# Fitting a minibinder to a cyanobacterial response regulator

A phenylalanine sits among the basic residues of one helix in the target, a response regulator from Cyanobacteriota. That helix and the nearby loops form most of the site for a 67-residue minibinder.

Target: MQQILIAEDEPRITAFVEKGLRKFGYDTTIANNGYEALQFAQTRPFDVILLDLGLPGKDGWFVLDEIRRLKQQALVIIVTARDGESDRAESMRRGASDYITKPFRFSDLLACIQVHLSHRV

Starting binder: DEDDLSNKQLALFLEFAIFFAEEEGGSGEFKRAAKIAKELKKEIDKSAEARRIARRFIREFVKYAKQ

Computed backbone of the complex, before any changes:
Amino acid sequence: MQQILIAEDEPRITAFVEKGLRKFGYDTTIANNGYEALQFAQTRPFDVILLDLGLPGKDGWFVLDEIRRLKQQALVIIVTARDGESDRAESMRRGASDYITKPFRFSDLLACIQVHLSHRV
Amino acid sequence: DEDDLSNKQLALFLEFAIFFAEEEGGSGEFKRAAKIAKELKKEIDKSAEARRIARRFIREFVKYAKQ
Repeated sequence: MQQILIAEDEPRITAFVEKGLRKFGYDTTIANNGYEALQFAQTRPFDVILLDLGLPGKDGWFVLDEIRRLKQQALVIIVTARDGESDRAESMRRGASDYITKPFRFSDLLACIQVHLSHRV
Repeated sequence: DEDDLSNKQLALFLEFAIFFAEEEGGSGEFKRAAKIAKELKKEIDKSAEARRIARRFIREFVKYAKQ
């Protein structure tokens, strides 16, 4: 069963995303801040990391850089309210696999995950 | 709580409500919930009343997500 880390601090968002992803056959782990996100990424393998750049604690850019420095081979999908084209380009330069802005349809998040995972096989 | 939700957050939660109501499928209540959420989504940028209604609607739907 593929493993997804949800790095997001809004508990209502994490509840909906987790419920939807589990309905479609994924296991989920929730990190509510950048410190938790890095701790999980350092200790467990993931297939996908959903990272909000607006996480409290650690700068989202720092979290992205550190995830890419780890042996963690997860696809990193940025899921954030930040909608600037420069932020999108910068995240991709730092090793993100995709960039989704809030608000989004859950079906679009799911399709994004499925497409990227299919390319890894 | 309800006073802290931005318009982007309201729109996101309404998108979640639409998706899950349509996935539950078989009940008239879920079909009605999906229609309400779609209508609210069109109005939340234009109307403080729509935003207040959306916050109440989302509060009930969050209970569903936590089941």

All structures and binding effects here are computed predictions, not measurements. Each round mutates the template, meaning the best binder so far. Mutations come in pairs, so neither alone can take the credit or blame.

## Round 1: F to P at position 19, E to Q at position 23

Binder F19 rests against target F24, F106 and S107, and binder E23 against target K23. Do proline and glutamine make the binder stickier?

No, it is predicted to be far less sticky. No reliable pose emerges, perhaps because proline disrupts the binder's first helix.

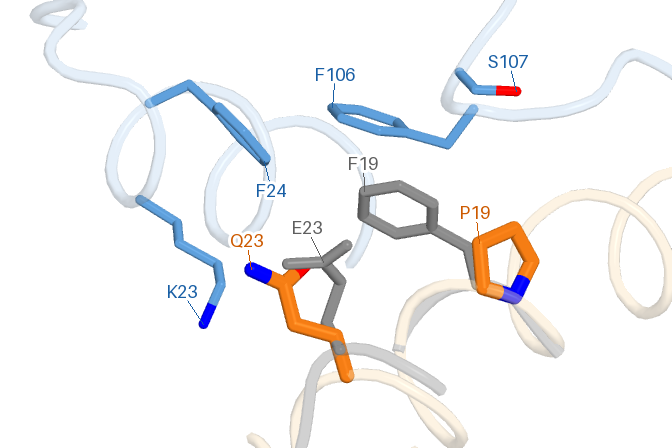
F to P at position 19 and E to Q at position 23, overlaid on the template's pose, with old side chains gray, new ones orange and target K23, F24, F106 and S107 blue. The close-ups each come from a single predicted structure, whose polar contacts are dashed; some don't hold up in repeat predictions, and the text doesn't count them.

## Round 2: F to Y at position 13, F to S at position 19

Binder F13 touches target R12, I13 and F16, while binder F19 covers the patch around target F106. Does this pair improve binding, or is it a liability?

It's a severe predicted liability. The binder cannot be placed with confidence, possibly because two greasy contacts turn more polar.

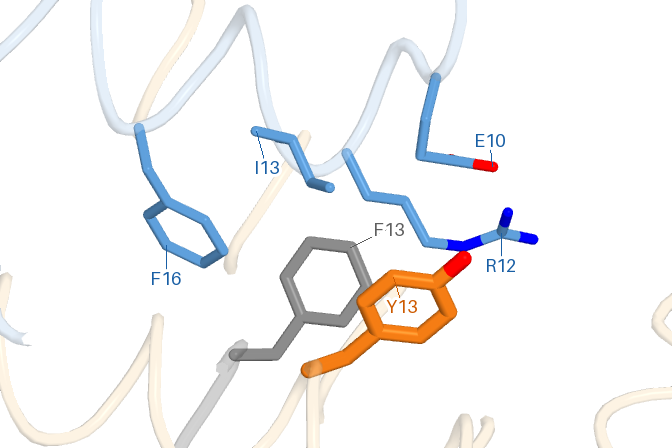
F to Y at position 13, with target E10, R12, I13 and F16.

## Round 3: F to V at position 61, K to F at position 66

In the binder's third helix, F61 meets target F16 and K66 grazes target A15. With valine and phenylalanine there, is binding tightened or loosened?

Greatly loosened, by the look of the model. Docking becomes uncertain; valine, short and a poor helix former, may support this face badly.

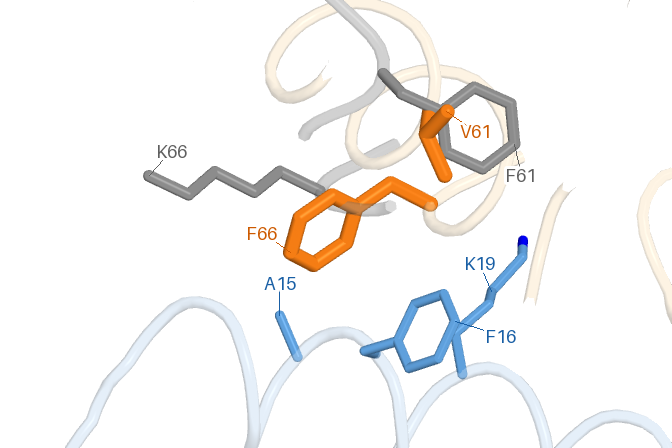
F to V at position 61 and K to F at position 66, with target A15, F16 and K19.

## Round 4: F to I at position 19, F to T at position 20

Binder F19 lies by target F106, and binder F20 spans target F16, K19 and G20. Would replacing both rings be considered affinity-maturing?

No, it sharply erodes predicted affinity. No dependable pose remains, and the smaller, beta-branched side chains probably cover too little surface.

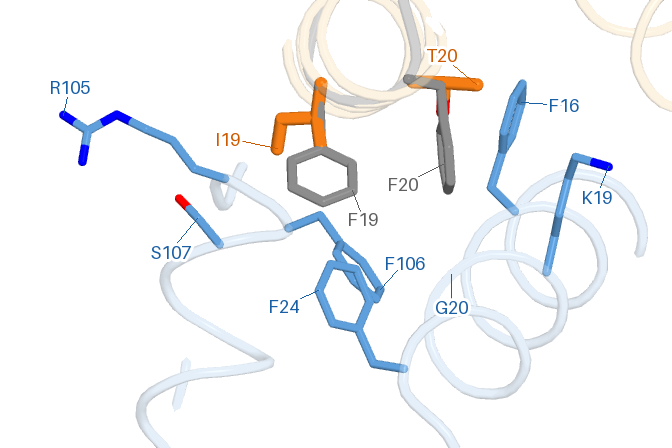
F to I at position 19 and F to T at position 20, overlaid on the template's pose near target F16, K19 and F106.

## Round 5: L to M at position 12, F to W at position 61

Binder L12 nestles among target I13, K102, P103 and F104, and binder F61 meets target F16. Do methionine and tryptophan make the binder stickier?

Yes, stickier in the prediction, and this becomes the template. M12 keeps those partners except K102, and W61 stays on target F16. Binder E24 gains a salt bridge to target K23, while binder K8 loses its bonds to target A81 and D83. A flexible chain or a broader ring may fit better.

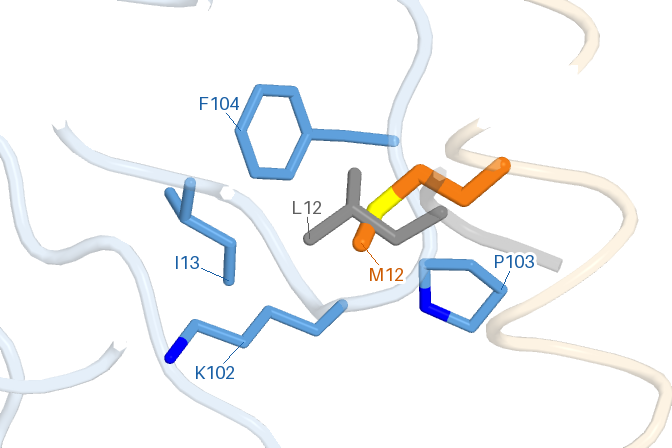
L to M at position 12, with target I13, K102, P103 and F104.

## Round 6: F to Y at position 13, F to S at position 19

Binder F13 still touches target R12, I13 and F16, and binder F19 touches target F24 and F106. On this template, does the pair improve binding, or is it a liability?

It's again a major predicted liability. No convincing pose appears, suggesting the template's new residues cannot make up for the lost packing.

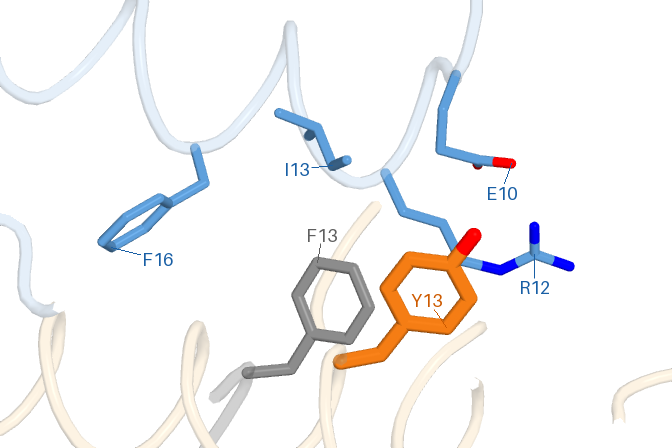
F to Y at position 13, beside target E10, R12, I13 and F16.

## Round 7: L to T at position 5, K to W at position 66

L5, in a binder loop, leans on target R12, and binder K66 on target A15. With threonine and tryptophan, is binding tightened or loosened?

Loosened, going by the model. W66 still reaches A15, but T5 has no steady partner, and binder Y64 and A65 lose contacts. Thinner packing at both ends is a plausible cause.

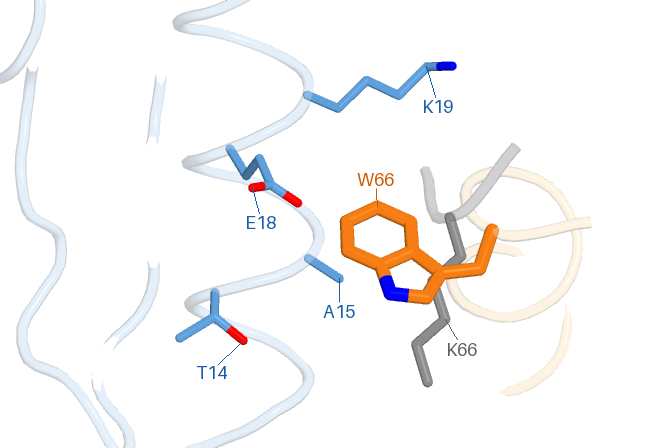
K to W at position 66, with target T14, A15, E18 and K19.

## Round 8: D to N at position 4, E to Q at position 15

Binder D4 and E15 only brush target R12 and R105, respectively. Would turning both acids into amides count as affinity-maturing?

No, it erodes computed affinity. The pose shifts, Q15 meets target P103, and N4 holds nothing steadily. The lost negative charges may have attracted those arginines from a distance.

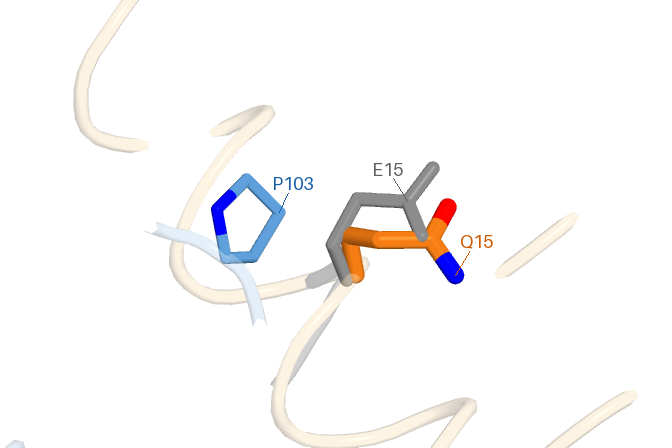
E to Q at position 15 near target P103, with the old binder overlaid on the new pose.

## Round 9: L to Y at position 5, F to N at position 20

Binder L5 touches target R12, and binder F20 covers target F16 and G20. Do tyrosine and asparagine make the binder stickier?

No, far less sticky, as modelled. Y5 adds a hydrogen bond to R12, but N20 hardly reaches the target. One polar bond probably cannot repay the lost aromatic packing.

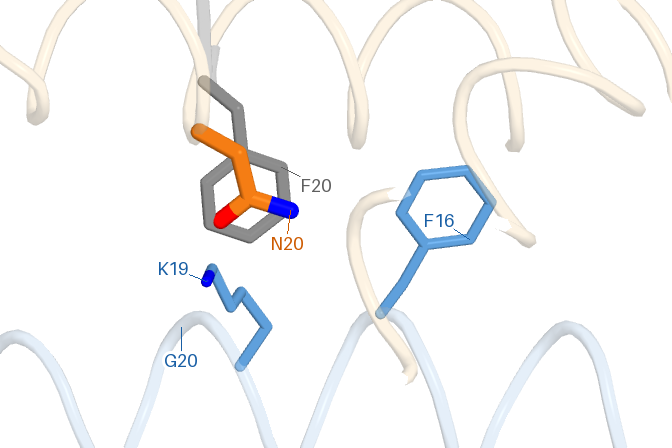
F to N at position 20, with target F16, K19 and G20.

## Round 10: F to A at position 13, V to W at position 62

Binder F13 and V62 both touch target R12 and F16, and F13 also reaches target I13. Does redistributing their bulk improve binding, or is it a liability?

It's a large predicted liability. W62 adds target P11, but A13 merely skims target F16. The new ring apparently cannot stand in for the one over I13.

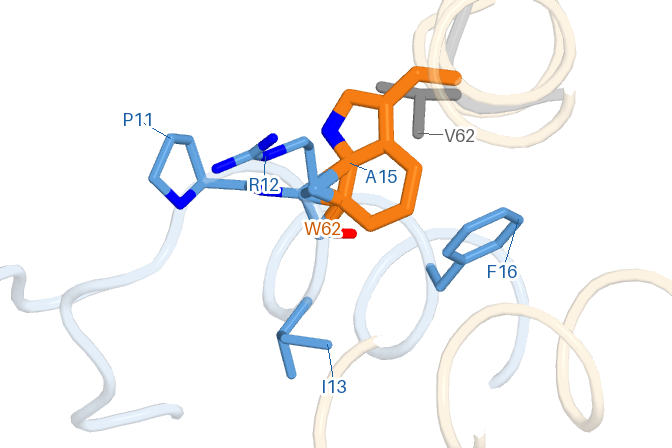
V to W at position 62, with target P11, R12 and F16.

## Round 11: F to H at position 16, W to L at position 61

The binder's own F16 touches target F16, F104 and F106, and binder W61 also meets target F16. With histidine and leucine, is binding tightened or loosened?

Tightened, by the look of the prediction, and this becomes the template. The pose shifts: H16 contacts target I13, F16, P103 and F104, while binder L61 and A17 rest on target F16. The smaller side chains may let the helices settle differently.

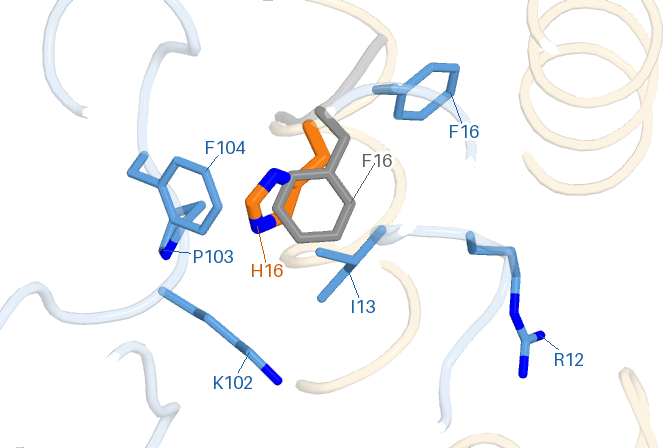
F to H at position 16 near target I13, F16, P103 and F104, with the old binder overlaid on the new pose.

## Round 12: E to D at position 2, F to Y at position 13

Binder E2 has no steady partner, and binder F13 now lies against target E10, R12 and I13. Would these conservative mutations be considered affinity-maturing?

No, predicted affinity erodes badly. Yet D2 gains a salt bridge to R12, and Y13 keeps the packing and hydrogen-bonds to E10. The contacts don't explain the loss.

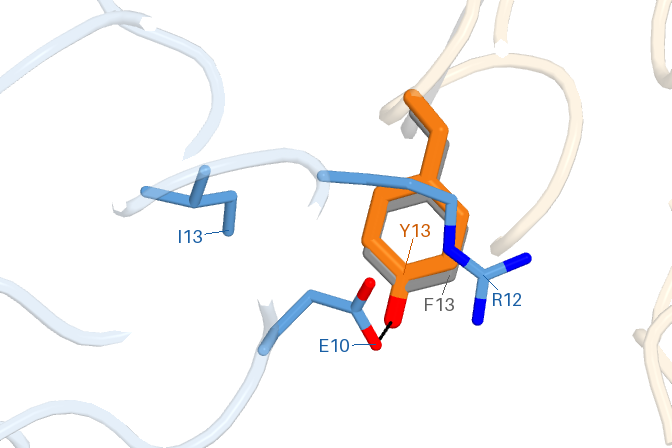
F to Y at position 13, with target E10, R12 and I13.

## Round 13: F to S at position 19, K to R at position 66

Binder F19 now covers target P103, F104 and R105, and binder K66 touches target A15. Do serine and arginine make the binder stickier?

No, it is expected to be less sticky. R66 keeps A15, while S19 touches R105 and hydrogen-bonds to the backbone of target F106. Binder E23, however, loses its bonds to target F106 and S107, which together with the missing ring may outweigh that gain.

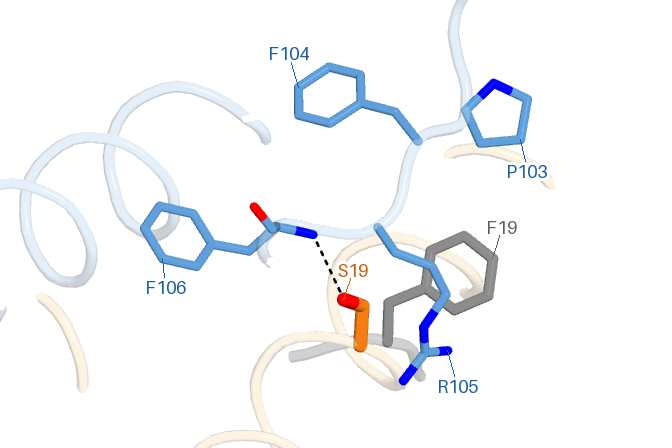
F to S at position 19, with target P103, F104, R105 and F106.

## Round 14: E to R at position 23, E to D at position 24

Binder E23 hydrogen-bonds to target F106 and S107, and binder E24 grazes target K19 and K23. Does this pair improve binding, or is it a liability?

It's a serious liability in the model. No trustworthy pose results, plausibly because arginine cannot accept hydrogen bonds as glutamate does and brings positive charge near target R105.

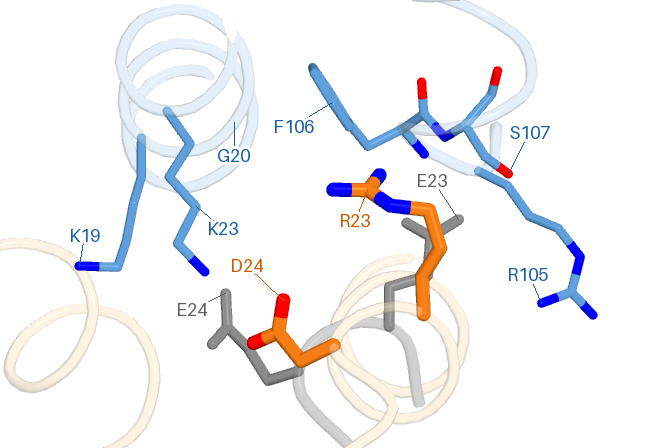
E to R at position 23 and E to D at position 24, overlaid on the template's pose near target K19, K23, F106 and S107.

## Round 15: F to L at position 19, E to R at position 23

Together, binder F19 and E23 hold the target stretch from P103 to S107. With leucine and arginine, is binding tightened or loosened?

Much loosened, according to the prediction. Placement is again uncertain, perhaps because ring packing and hydrogen bonds are disturbed together.

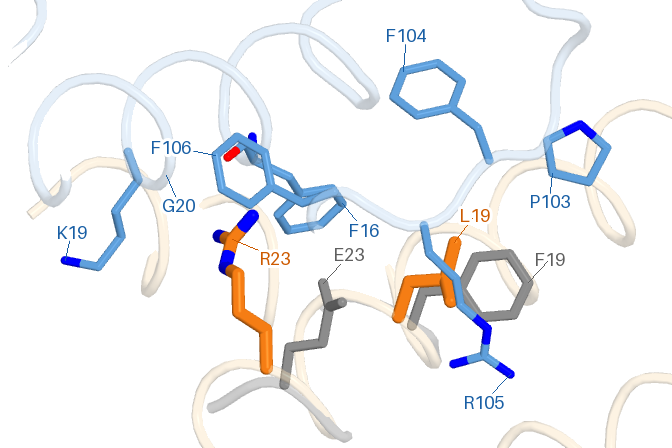
F to L at position 19 and E to R at position 23, overlaid on the template's pose near target P103, F104, R105 and F106.

## Round 16: L to W at position 5, E to W at position 22

Binder L5 touches target R12, and binder E22 forms a salt bridge with target R105. Would adding two tryptophans be considered affinity-maturing?

No, computed affinity falls steeply. W5 stays on R12, but W22 finds no lasting contact, so the missing salt bridge is a likely contributor.

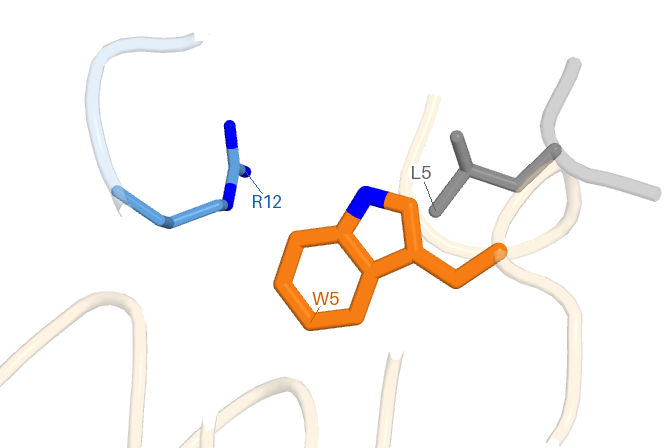
L to W at position 5, with target R12.

## Round 17: H to V at position 16, F to W at position 19

Binder H16 links target I13 and F16 with target P103 and F104, and binder F19 covers target P103 through R105. Do valine and tryptophan make the binder stickier?

No, far less sticky by prediction. The model settles on no clear pose; valine may leave a gap, and tryptophan may crowd the loop.

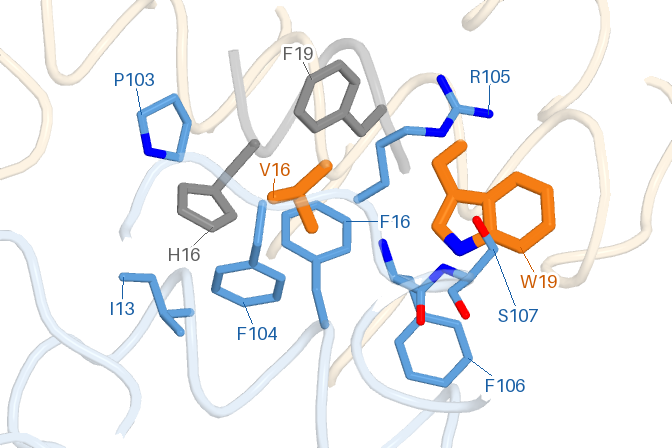
H to V at position 16 and F to W at position 19, with target I13, F16, P103, F104 and R105.

## What this target wants

The best design comes from round 11 and is predicted to bind far better than the start. Overall it carries L to M at position 12, F to H at position 16 and F to L at position 61.

Final binder: DEDDLSNKQLAMFLEHAIFFAEEEGGSGEFKRAAKIAKELKKEIDKSAEARRIARRFIRELVKYAKQ

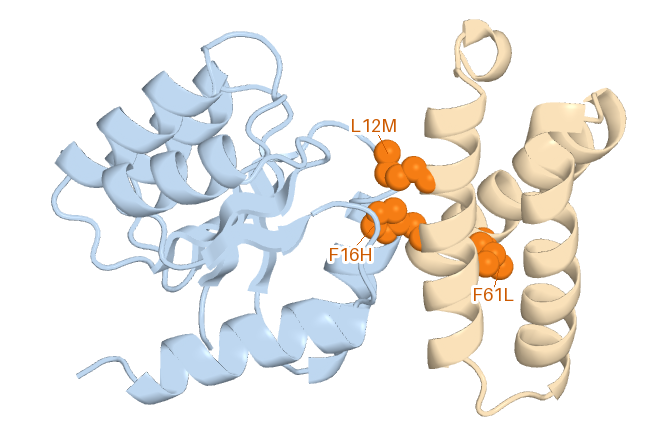
The final complex, with the target pale blue, the binder pale orange and side chains that differ from the start as orange spheres.

The predictions favor nonpolar cover for target F16, supplied by binder A17, F20, L61, V62 and A65, with binder L5 and F13 against target R12. Along the target's P103 loop, they favor a flexible methionine at binder position 12, a compact histidine at 16 and phenylalanine at 19. Glutamates suit the edge, where binder E22 pairs with target R105 and binder E23 hydrogen-bonds to target F106 and S107.

Within the limits of paired mutations, the predictions argue against replacing binder L5, F13, F19 or F20, removing acids near the target's basic residues, and trading an aromatic contact for a new hydrogen bond.